Side-chain replacements in an antibody Fv against molybdopterin synthase

The target is a bacterial molybdopterin synthase catalytic subunit: MRVRVQREDFDPGAEIAALTDGRTDIGAVVSFTGLVRARNEAAGVAAMTLEHYPGMTERELERIVAQAEDRWPLQGVRVIHRYGTLYPGDRIVLVVTASAHRAAAFEAADFLMDYLKTRAPFWKLEDREDGQTWVAARDSDDTAAERWRNTPPESA

The starting Fv, heavy and light chains: VH: QVQLQQWGAGLLKPSETLSLTCAVYGVSLSDDYWYWIRQPPGKGLEWIGEINKDGYTRYNPSLKSRVTISVDTSKNQFSLKLSSVTAADTAVYYCARRRFDFSDPVYMYSDIWGQGTMVTVSS VL: DIQMTQSPSSLSASVGDRVTITCRASQSISSYLNWYQQKPGKAPKLLIYAASTLQSGVPSRFSGSGSGTDFTLTISSLQPEDFATYYCQQTYSILTTFGQGTKLEIK

Computed backbone of the complex, before any changes:
């Protein structure tokens, strides 16, 4: 299934293998994995909790994947985004693109990650020593810094 | 055109269960979330909760123990039940459509509202 | 919970006046702020979403501004039909909350 929104962890290697197994029309695979970072030097943030809108979130992710498939010649796409309580070091999101051509695989992955960084309909609740606060999962400066720190240098 | 029409009993005794229904015309339930919101006389608006076509719900924590929102996709309707009512539950109750605008970033707003149902809980 | 505090709670103004209404959030809500107009006996009507985006069909004399914690709704030249109560709403949190309202009366 090319789009999944789930509580459970995922295995990037297994997802790549599932896309490529038995296939000879794929010449390039690009993957990106987003991870939770420890961010708090003063207040002690132990976890974050992600929520989404079941039904709507999946349909919106499917719509964006369809846009990528319309723009690039892709032989496979996998987008997995987690929700629930996540701790530093946990995987949050996986994007895998597969194409006959390296440029298409890279460009489509970049397109999908730009969407997820800035527009994906997720919310987070940060646990802090002074209480819990709901925040949008997207904060342009924090989101860009997190993506940059977790992204291979050539994708920045 | 999208329209919301709501109905239900407007006068209740303490401890009874409030039950309201909202019918959706002009669009299927499939693409949006659907709110219940209330407004006590002369006061502001309070979000009660929400539902989608698949029955996923979220509720205001202050009401969660007493509220149930449900959906009937065959009738294109959703409903509210609020148990163990008291005079504090006297309000106009609204259903509303919650839209998502997928500009960068994602924005949410309620563009279509039902006409409102006045619910009075007698003493 | 994110608390939304509107001020003033009521005000009176004359036709043609410039009117401003403020809304303050208890924490930053970026630009996830909507404004609604409600006339007596009627459901709220969406005016502005995303702090400053005017909903289709809303007169251009209405405008919104602000981000973070401080937001304003402005009516540039008050008309008789603008007599109403105005509410802000934050949608930054899943638990959406509204301000207590500002009643605008025409002198």
């Amino acid at each position: 299934m090319r789009v999944r929104v789930q509580r459970e962890d995922f295995d990037p290697g297994a997802e790549i293998a599932a896309l490529t197994d038995g296939r000879t029309d794929i010449g390039a695979v690009v993957s990106f994995t987003g991870l939770v970072r420890a961010r708090n030097e003063a207040a002690g943030v132990a976890a974050m909790t992600l929520e989404h809108y079941p039904g709507m979130t999946e349909r919106e992710l499917e719509r964006i994947v369809a846009q990528a498939e319309d723009r690039w010649p892709l032989q496979g796409v996998r987008v997995i985004h987690r929700y629930g309580t996540l701790y530093p070091g946990d995987r949050i999101v996986l994007v895998v693109t597969a194409s006959a051509h390296r440029a298409a695989a890279f460009e489509a992955a970049d397109f999908l990650m730009d969407y997820l960084k800035t527009r994906a309909p997720f919310w987070k609740l940060e646990d802090r020593e002074d209480g819990q606060t709901w925040v949008a999962a997207r904060d342009s400066d924090d989101t860009a810094a997190e993506r940059w720190r977790n992204t291979p240098p050539e994708s920045a | 055109q999208v329209q919301l029409q709501q109905w239900g009993a407007g006068l209740l005794k303490p401890s009874e269960t409030l039950s309201l229904t909202c019918a959706v015309y002009g669009v299927s339930l499939s693409d949006d979330y659907w709110y219940w919101i209330r407004q006590p006389p002369g006061k502001g608006l309070e979000w009660i909760g929400e539902i989608n076509k698949d029955g996923y719900t979220r509720y205001n924590p202050s009401l969660k123990s007493r509220v149930t929102i449900s959906v009937d996709t065959s009738k294109n309707q959703f409903s509210l039940k609020l148990s163990s009512v008291t005079a504090a539950d006297t309000a106009v109750y609204y259903c509303a459509r919650r839209r998502f605008d997928f500009s960068d970033p994602v924005y949410m707003y309620s563009d279509i509202w039902g006409q409102g149902t006045m619910v009075t809980v007698s003493s | 919970d994110i608390q939304m505090t509107q001020s003033p709670s009521s005000l009176s103004a004359s036709v043609g006046d410039r009117v401003t209404i403020t809304c303050r959030a208890s924490q930053s809500i970026s630009s996830y702020l909507n404004w609604y107009q409600q006339k007596p006996g009627k459901a709220p009507k969406l005016l502005i979403y995303a702090a400053s985006t005017l909903q289709s069909g809303v007169p251009s004399r209405f405008s919104g501004s602000g981000s973070g914690t401080d937001f304003t709704l402005t009516i540039s030249s008050l008309q008789p039909e603008d007599f109403a109560t105005y509410y802000c709403q934050q949608t930054y949190s899943i638990l959406t909350t509204f301000g207590q309202g500002t009643k605008l009366e025409i002198k």

The site includes target E51, the H52–P54 loop and the helical residues M56, R59 and E60. It continues across T118–W123 to Q132–D139 and D142. The heavy chain mainly faces the region around target Y53 and R119, while the light chain reaches W123 and W134–A136. Antibody numbering is sequential along each chain.

All structures and binding changes here are computed, and none has been checked by experiment. Each variant makes one replacement in the template, meaning the best design so far.

1. Heavy F102->W. This CDR-H3 phenylalanine lies against target M56 and E60, and its backbone hydrogen-bonds to R119. The variant scores far below the template. No reliable bound structure emerges, so it is only a guess that the larger indole cannot fit beside the helix.

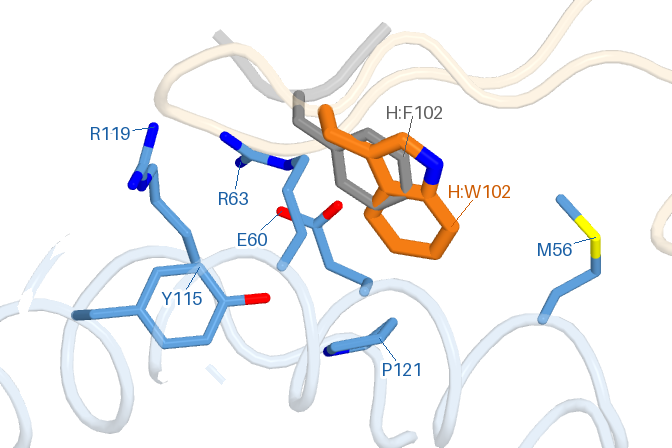
Heavy F102->W near target M56, E60 and R119, with the old side chain gray, the new one orange and target residues blue. These views use one predicted model apiece and draw its polar contacts as dashes; some don't hold up in repeat predictions, and the text doesn't count them.

2. Heavy D104->T. The aspartate, also in CDR-H3, rests against target R119. Predicted binding is improved, and the variant becomes the template. Threonine contacts target T118 and D142 and hydrogen-bonds to R149. Removing a negative charge near D142 probably helps, while the hydroxyl still offers a polar partner.

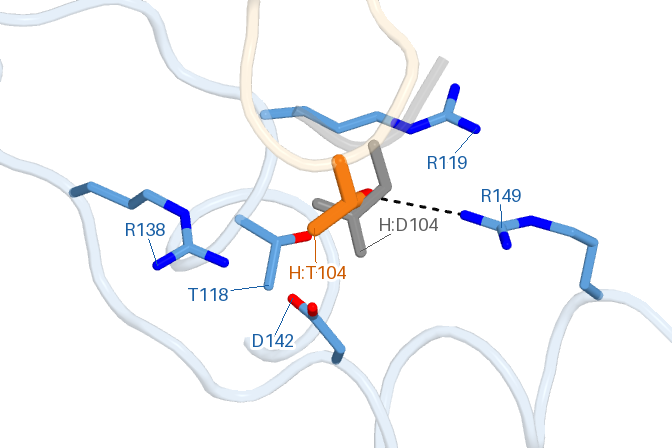
Heavy D104->T with target T118, R119, D142 and R149.

3. Heavy D31->Y. In CDR-H1, D31 touches target R59 and forms a salt bridge with it. The replacement is predicted to be severely damaging. The complex cannot be modelled with confidence, but a bulky neutral ring is plausibly a poor substitute for the arginine's charge partner.

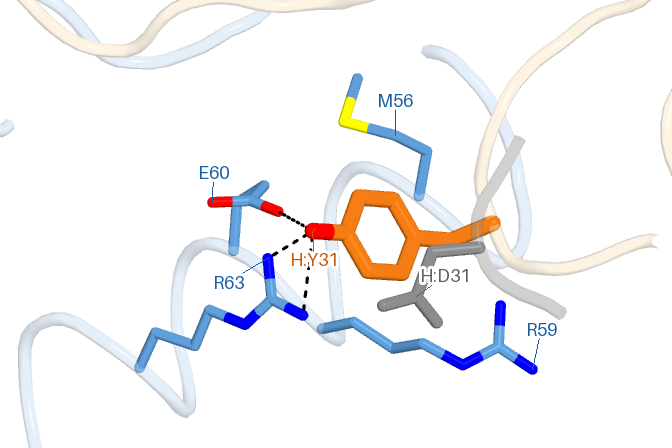
Heavy D31->Y beside target M56, R59, E60 and R63.

4. Light I94->R. This CDR-L3 isoleucine sits against target E51, W123 and W134, with a backbone-to-backbone hydrogen bond to W134. The variant ranks lower. Arginine keeps that bond and both tryptophan contacts, but loses touch with E51 instead of pairing with it. Light Y92 also loses its backbone bond to target W123. A compact hydrophobic group seems to suit this spot better than a long charged one.

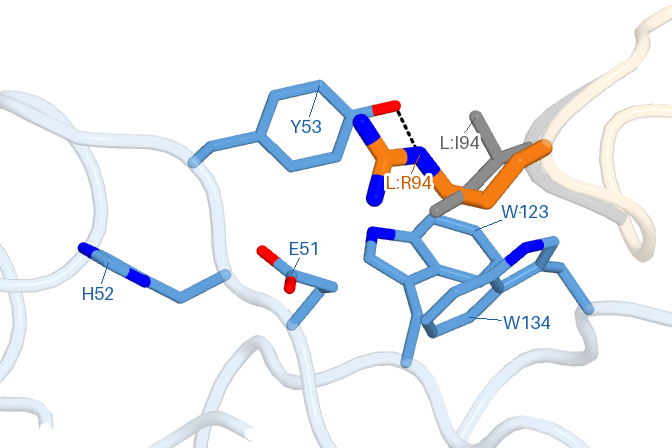
Light I94->R among target E51, W123 and W134.

5. Heavy Y33->A. The CDR-H1 tyrosine packs against target Y53 and hydrogen-bonds to the backbone of P54. The change is computed to be strongly unfavorable, and it leaves no trustworthy model of the complex. A methyl group presumably cannot replace either the ring's surface or the hydroxyl's bond.

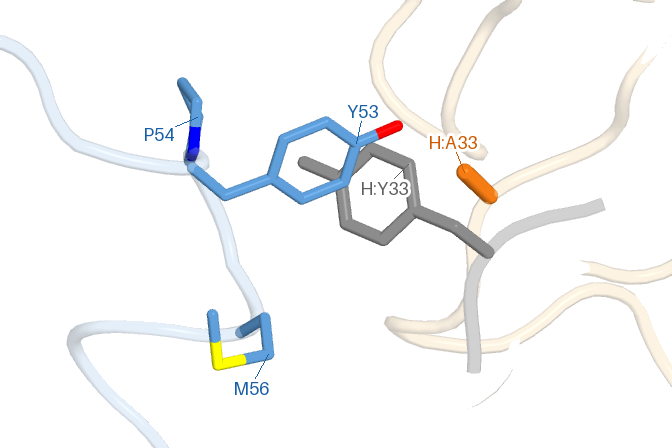
Heavy Y33->A next to target Y53, P54 and M56.

6. Light Y92->I. In CDR-L3, Y92 contacts target V135 and A136 and makes backbone hydrogen bonds to W123 and A136. The variant scores above the template and takes its place. Isoleucine gives up those bonds and lies against target W134 and A136. Light Q27 and S93 gain hydrogen bonds to target W134, and heavy V106 shifts from target R119 to W123. The smaller side chain may let the light chain settle more snugly around W134.

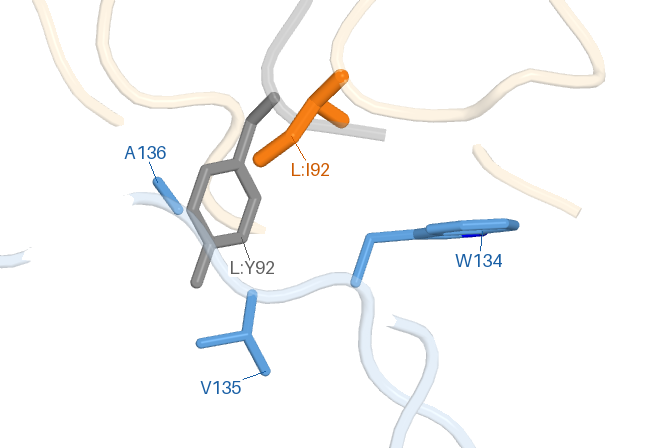
Light Y92->I along target W134, V135 and A136.

7. Heavy E50->V. This CDR-H2 glutamate only grazes target Y53. Predicted binding is sharply reduced. Valine makes no lasting target contact, heavy R58 loses its bond to the backbone of target H52, and light I92 and S93 lose interactions with target W134. The glutamate may support neighboring side chains, since its own slight contact hardly explains so large an effect.

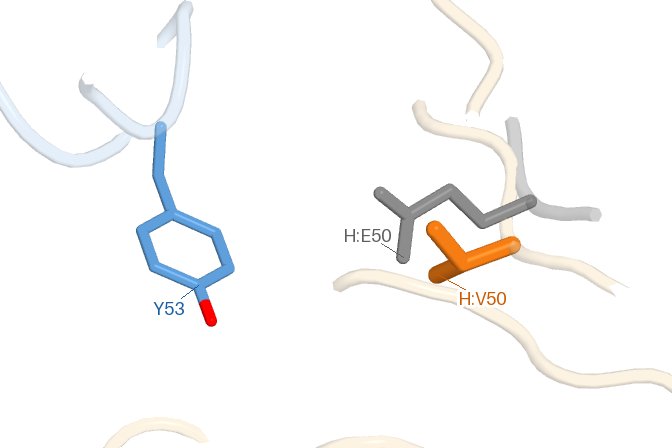
Heavy E50->V near target Y53.

8. Heavy Y56->S. The CDR-H2 ring lies against target P54. The variant ranks much lower. Serine still reaches P54, but heavy V106 loses target W123, and light Q27 and I92 lose their hold on target W134. Aromatic rings pack well on proline, and a small serine probably gives too little surface to steady the same binding orientation.

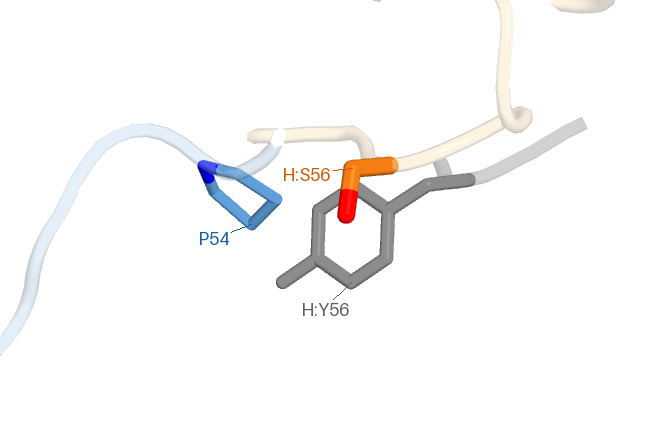
Heavy Y56->S against target P54.

9. Heavy N52->I. This CDR-H2 asparagine hydrogen-bonds to the backbone of target P54. The replacement is computed to be highly unfavorable. Isoleucine merely brushes the proline, and the bond between light S93 and target W134 also disappears. The likely cost is a backbone carbonyl left without its donor, with little packing in return.

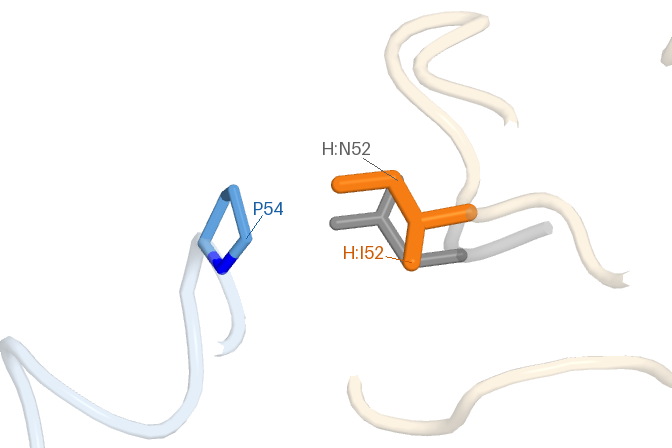
Heavy N52->I beside target P54.

10. Heavy F102->Y. In the current template, the phenylalanine touches target M56 and E60. The variant scores well below the template, by a wide margin. Tyrosine keeps M56 and hydrogen-bonds to target R59, but loses E60, and several binder contacts with target W123 and W134 drop out. Taken with the tryptophan variant, this suggests the position tolerates little extra bulk or polarity on the ring.

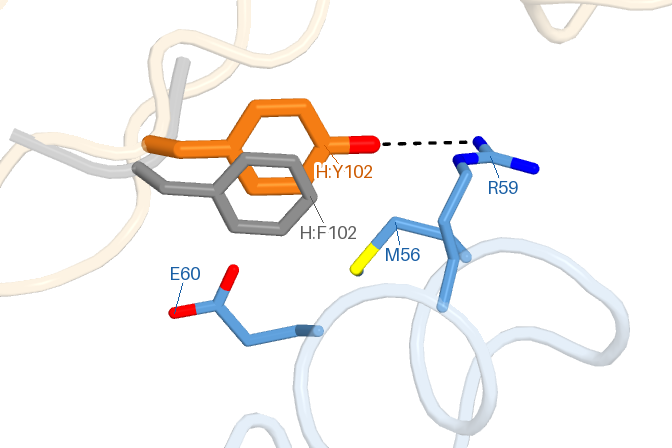
Heavy F102->Y with target M56, R59 and E60.

11. Heavy P105->R. This CDR-H3 proline makes only glancing contact with target T118. The replacement is predicted to be advantageous and is carried forward. Arginine forms salt bridges with target D139 and D142, lies against A137 and hydrogen-bonds to its backbone. Heavy V106 also regains target R119. A long cationic side chain appears well matched to an acidic patch that proline could not reach.

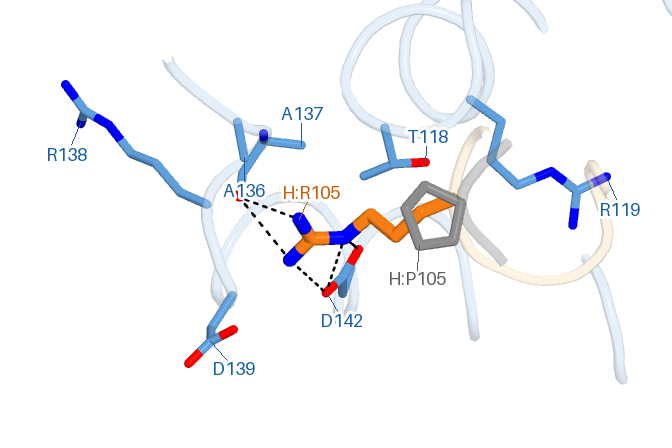
Heavy P105->R near target T118, A137, D139 and D142.

12. Heavy F100->N. The CDR-H3 ring contacts target Y53, M56 and W123. Predicted binding is greatly reduced. Of these, asparagine keeps only M56. Heavy R105 also loses target A137 and ends up near the like-charged target R138. A small polar amide probably leaves the hydrophobic cluster underfilled and lets the loop shift.

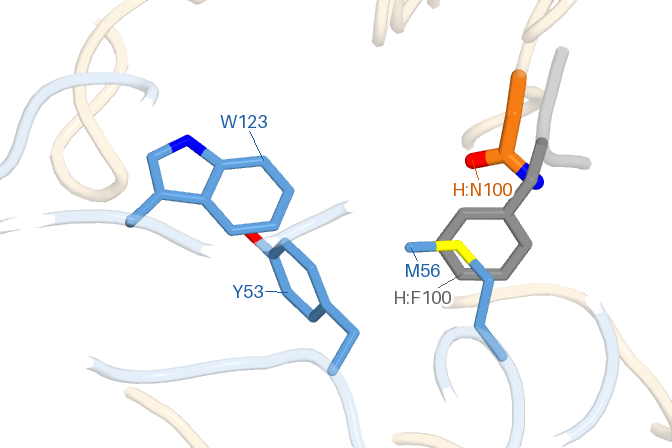
Heavy F100->N among target Y53, M56 and W123.

13. Heavy R98->L. This CDR-H3 arginine both packs against target Y53 and hydrogen-bonds to it. The variant ranks higher and is the new template. Leucine retains the packing without the bond. It may be that burying a charge beside the aromatic ring costs more than the hydrogen bond repays.

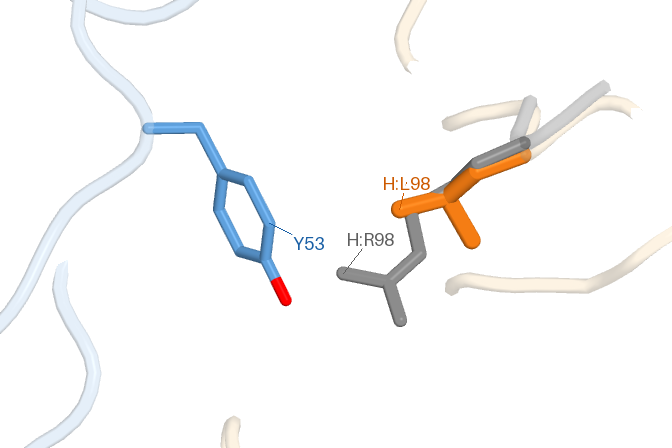
Heavy R98->L against target Y53.

14. Light I92->Y. The isoleucine now rests on target W134, and this replacement restores the starting residue. The change is computed to be unfavorable. Tyrosine touches target W134 and A136 and bonds to the A136 backbone. However, heavy Y33, F100 and R105 lose packing on target P54, W123 and A137, respectively. As in variant 6, isoleucine comes out ahead, perhaps because tyrosine's local contacts come at the expense of the wider fit.

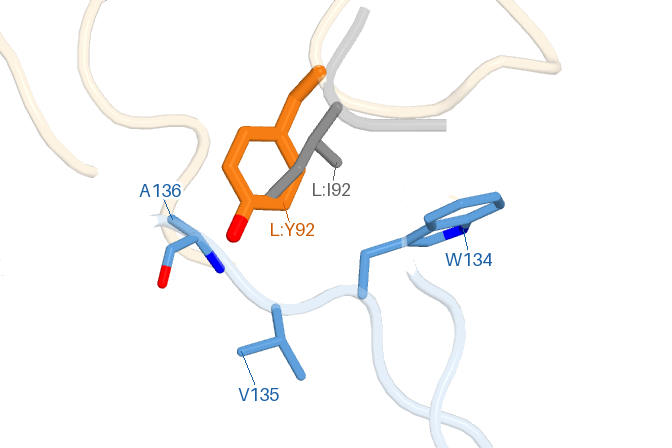
Light I92->Y along target W134, V135 and A136.

15. Heavy Y33->G. The tyrosine here packs against target Y53 and P54 and bonds to the P54 backbone. The variant scores far below the template. Glycine scarcely reaches Y53, light I94 loses its own contact with that residue, and light T91 loses a backbone bond to target W123. As with alanine, the likely cause is loss of ring and hydroxyl together, and neither variant separates the two.

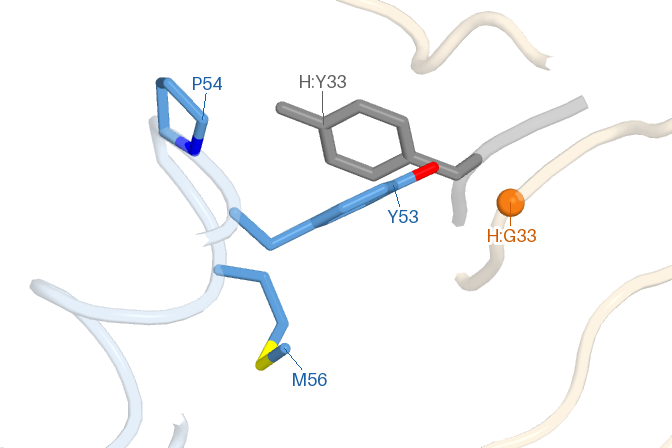
Heavy Y33->G next to target Y53, P54 and M56.

16. Light S93->L. This CDR-L3 serine touches target W134 and hydrogen-bonds to it. Predicted binding is reduced. Leucine spreads over target T133, W134 and V135 but cannot make that bond. Heavy E50 gains a bond to target Y53, while heavy Y33, F100 and R105 each lose an interaction. The added bulk may nudge the Fv out of its preferred position.

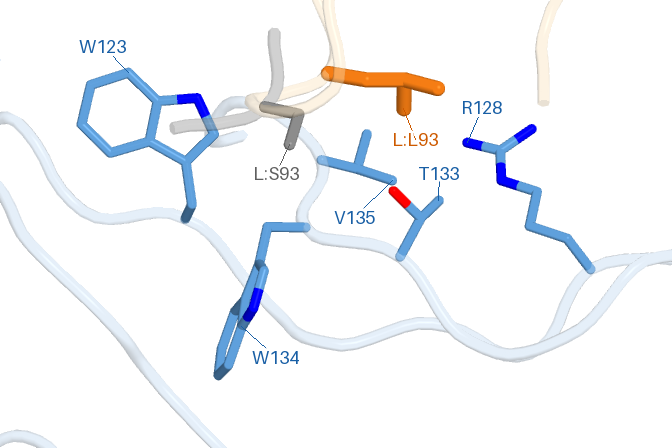
Light S93->L beside target T133, W134 and V135.

The best design comes from variant 13 and carries heavy R98->L, D104->T and P105->R together with light Y92->I. It ranks far higher than the starting Fv, and its interface is modelled with confidence.

Its sequence is: VH: QVQLQQWGAGLLKPSETLSLTCAVYGVSLSDDYWYWIRQPPGKGLEWIGEINKDGYTRYNPSLKSRVTISVDTSKNQFSLKLSSVTAADTAVYYCARLRFDFSTRVYMYSDIWGQGTMVTVSS VL: DIQMTQSPSSLSASVGDRVTITCRASQSISSYLNWYQQKPGKAPKLLIYAASTLQSGVPSRFSGSGSGTDFTLTISSLQPEDFATYYCQQTISILTTFGQGTKLEIK

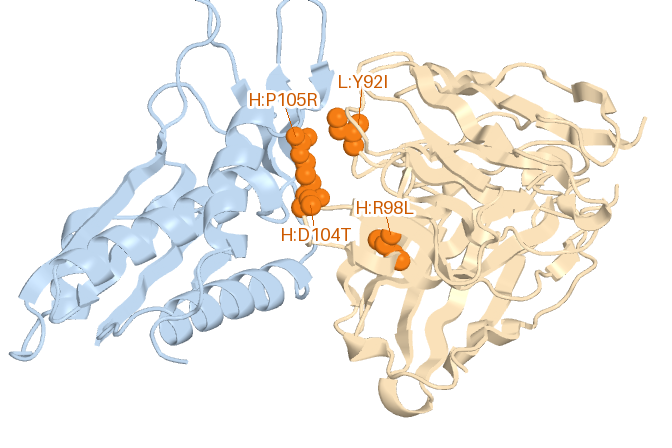
The whole final complex, with the target pale blue, the Fv pale orange and the side chains that differ from the start as orange spheres.

For this target, the predictions favor a hydrophobic center around target Y53, M56 and W123. That means phenylalanine at heavy 100 and 102, leucine over arginine at heavy 98, and isoleucine at light 94. Heavy V106 and M108 also pack there, though neither is varied. Around target P54, they favor tyrosines at heavy 33 and 56 and a hydrogen-bonding asparagine at heavy 52. Beside target W134, the preference is for isoleucine at light 92 and a small polar serine at light 93.

Charge is favored where it finds a partner, as with heavy R105 at target D139 and D142, and probably heavy D31 at target R59. Heavy R58 likewise pairs with target E51, although it is untested. Neutral threonine is preferred to aspartate at heavy 104, and heavy E50 is worth keeping despite its modest direct contact.

The predictions argue against shrinking the aromatics at heavy 33, 56 and 100, enlarging heavy F102, putting arginine at light 94, or swapping heavy E50, heavy N52 or light S93 for aliphatic residues. They also caution against judging a side chain by its own new contacts, since several variants gain one locally while losing others across the interface.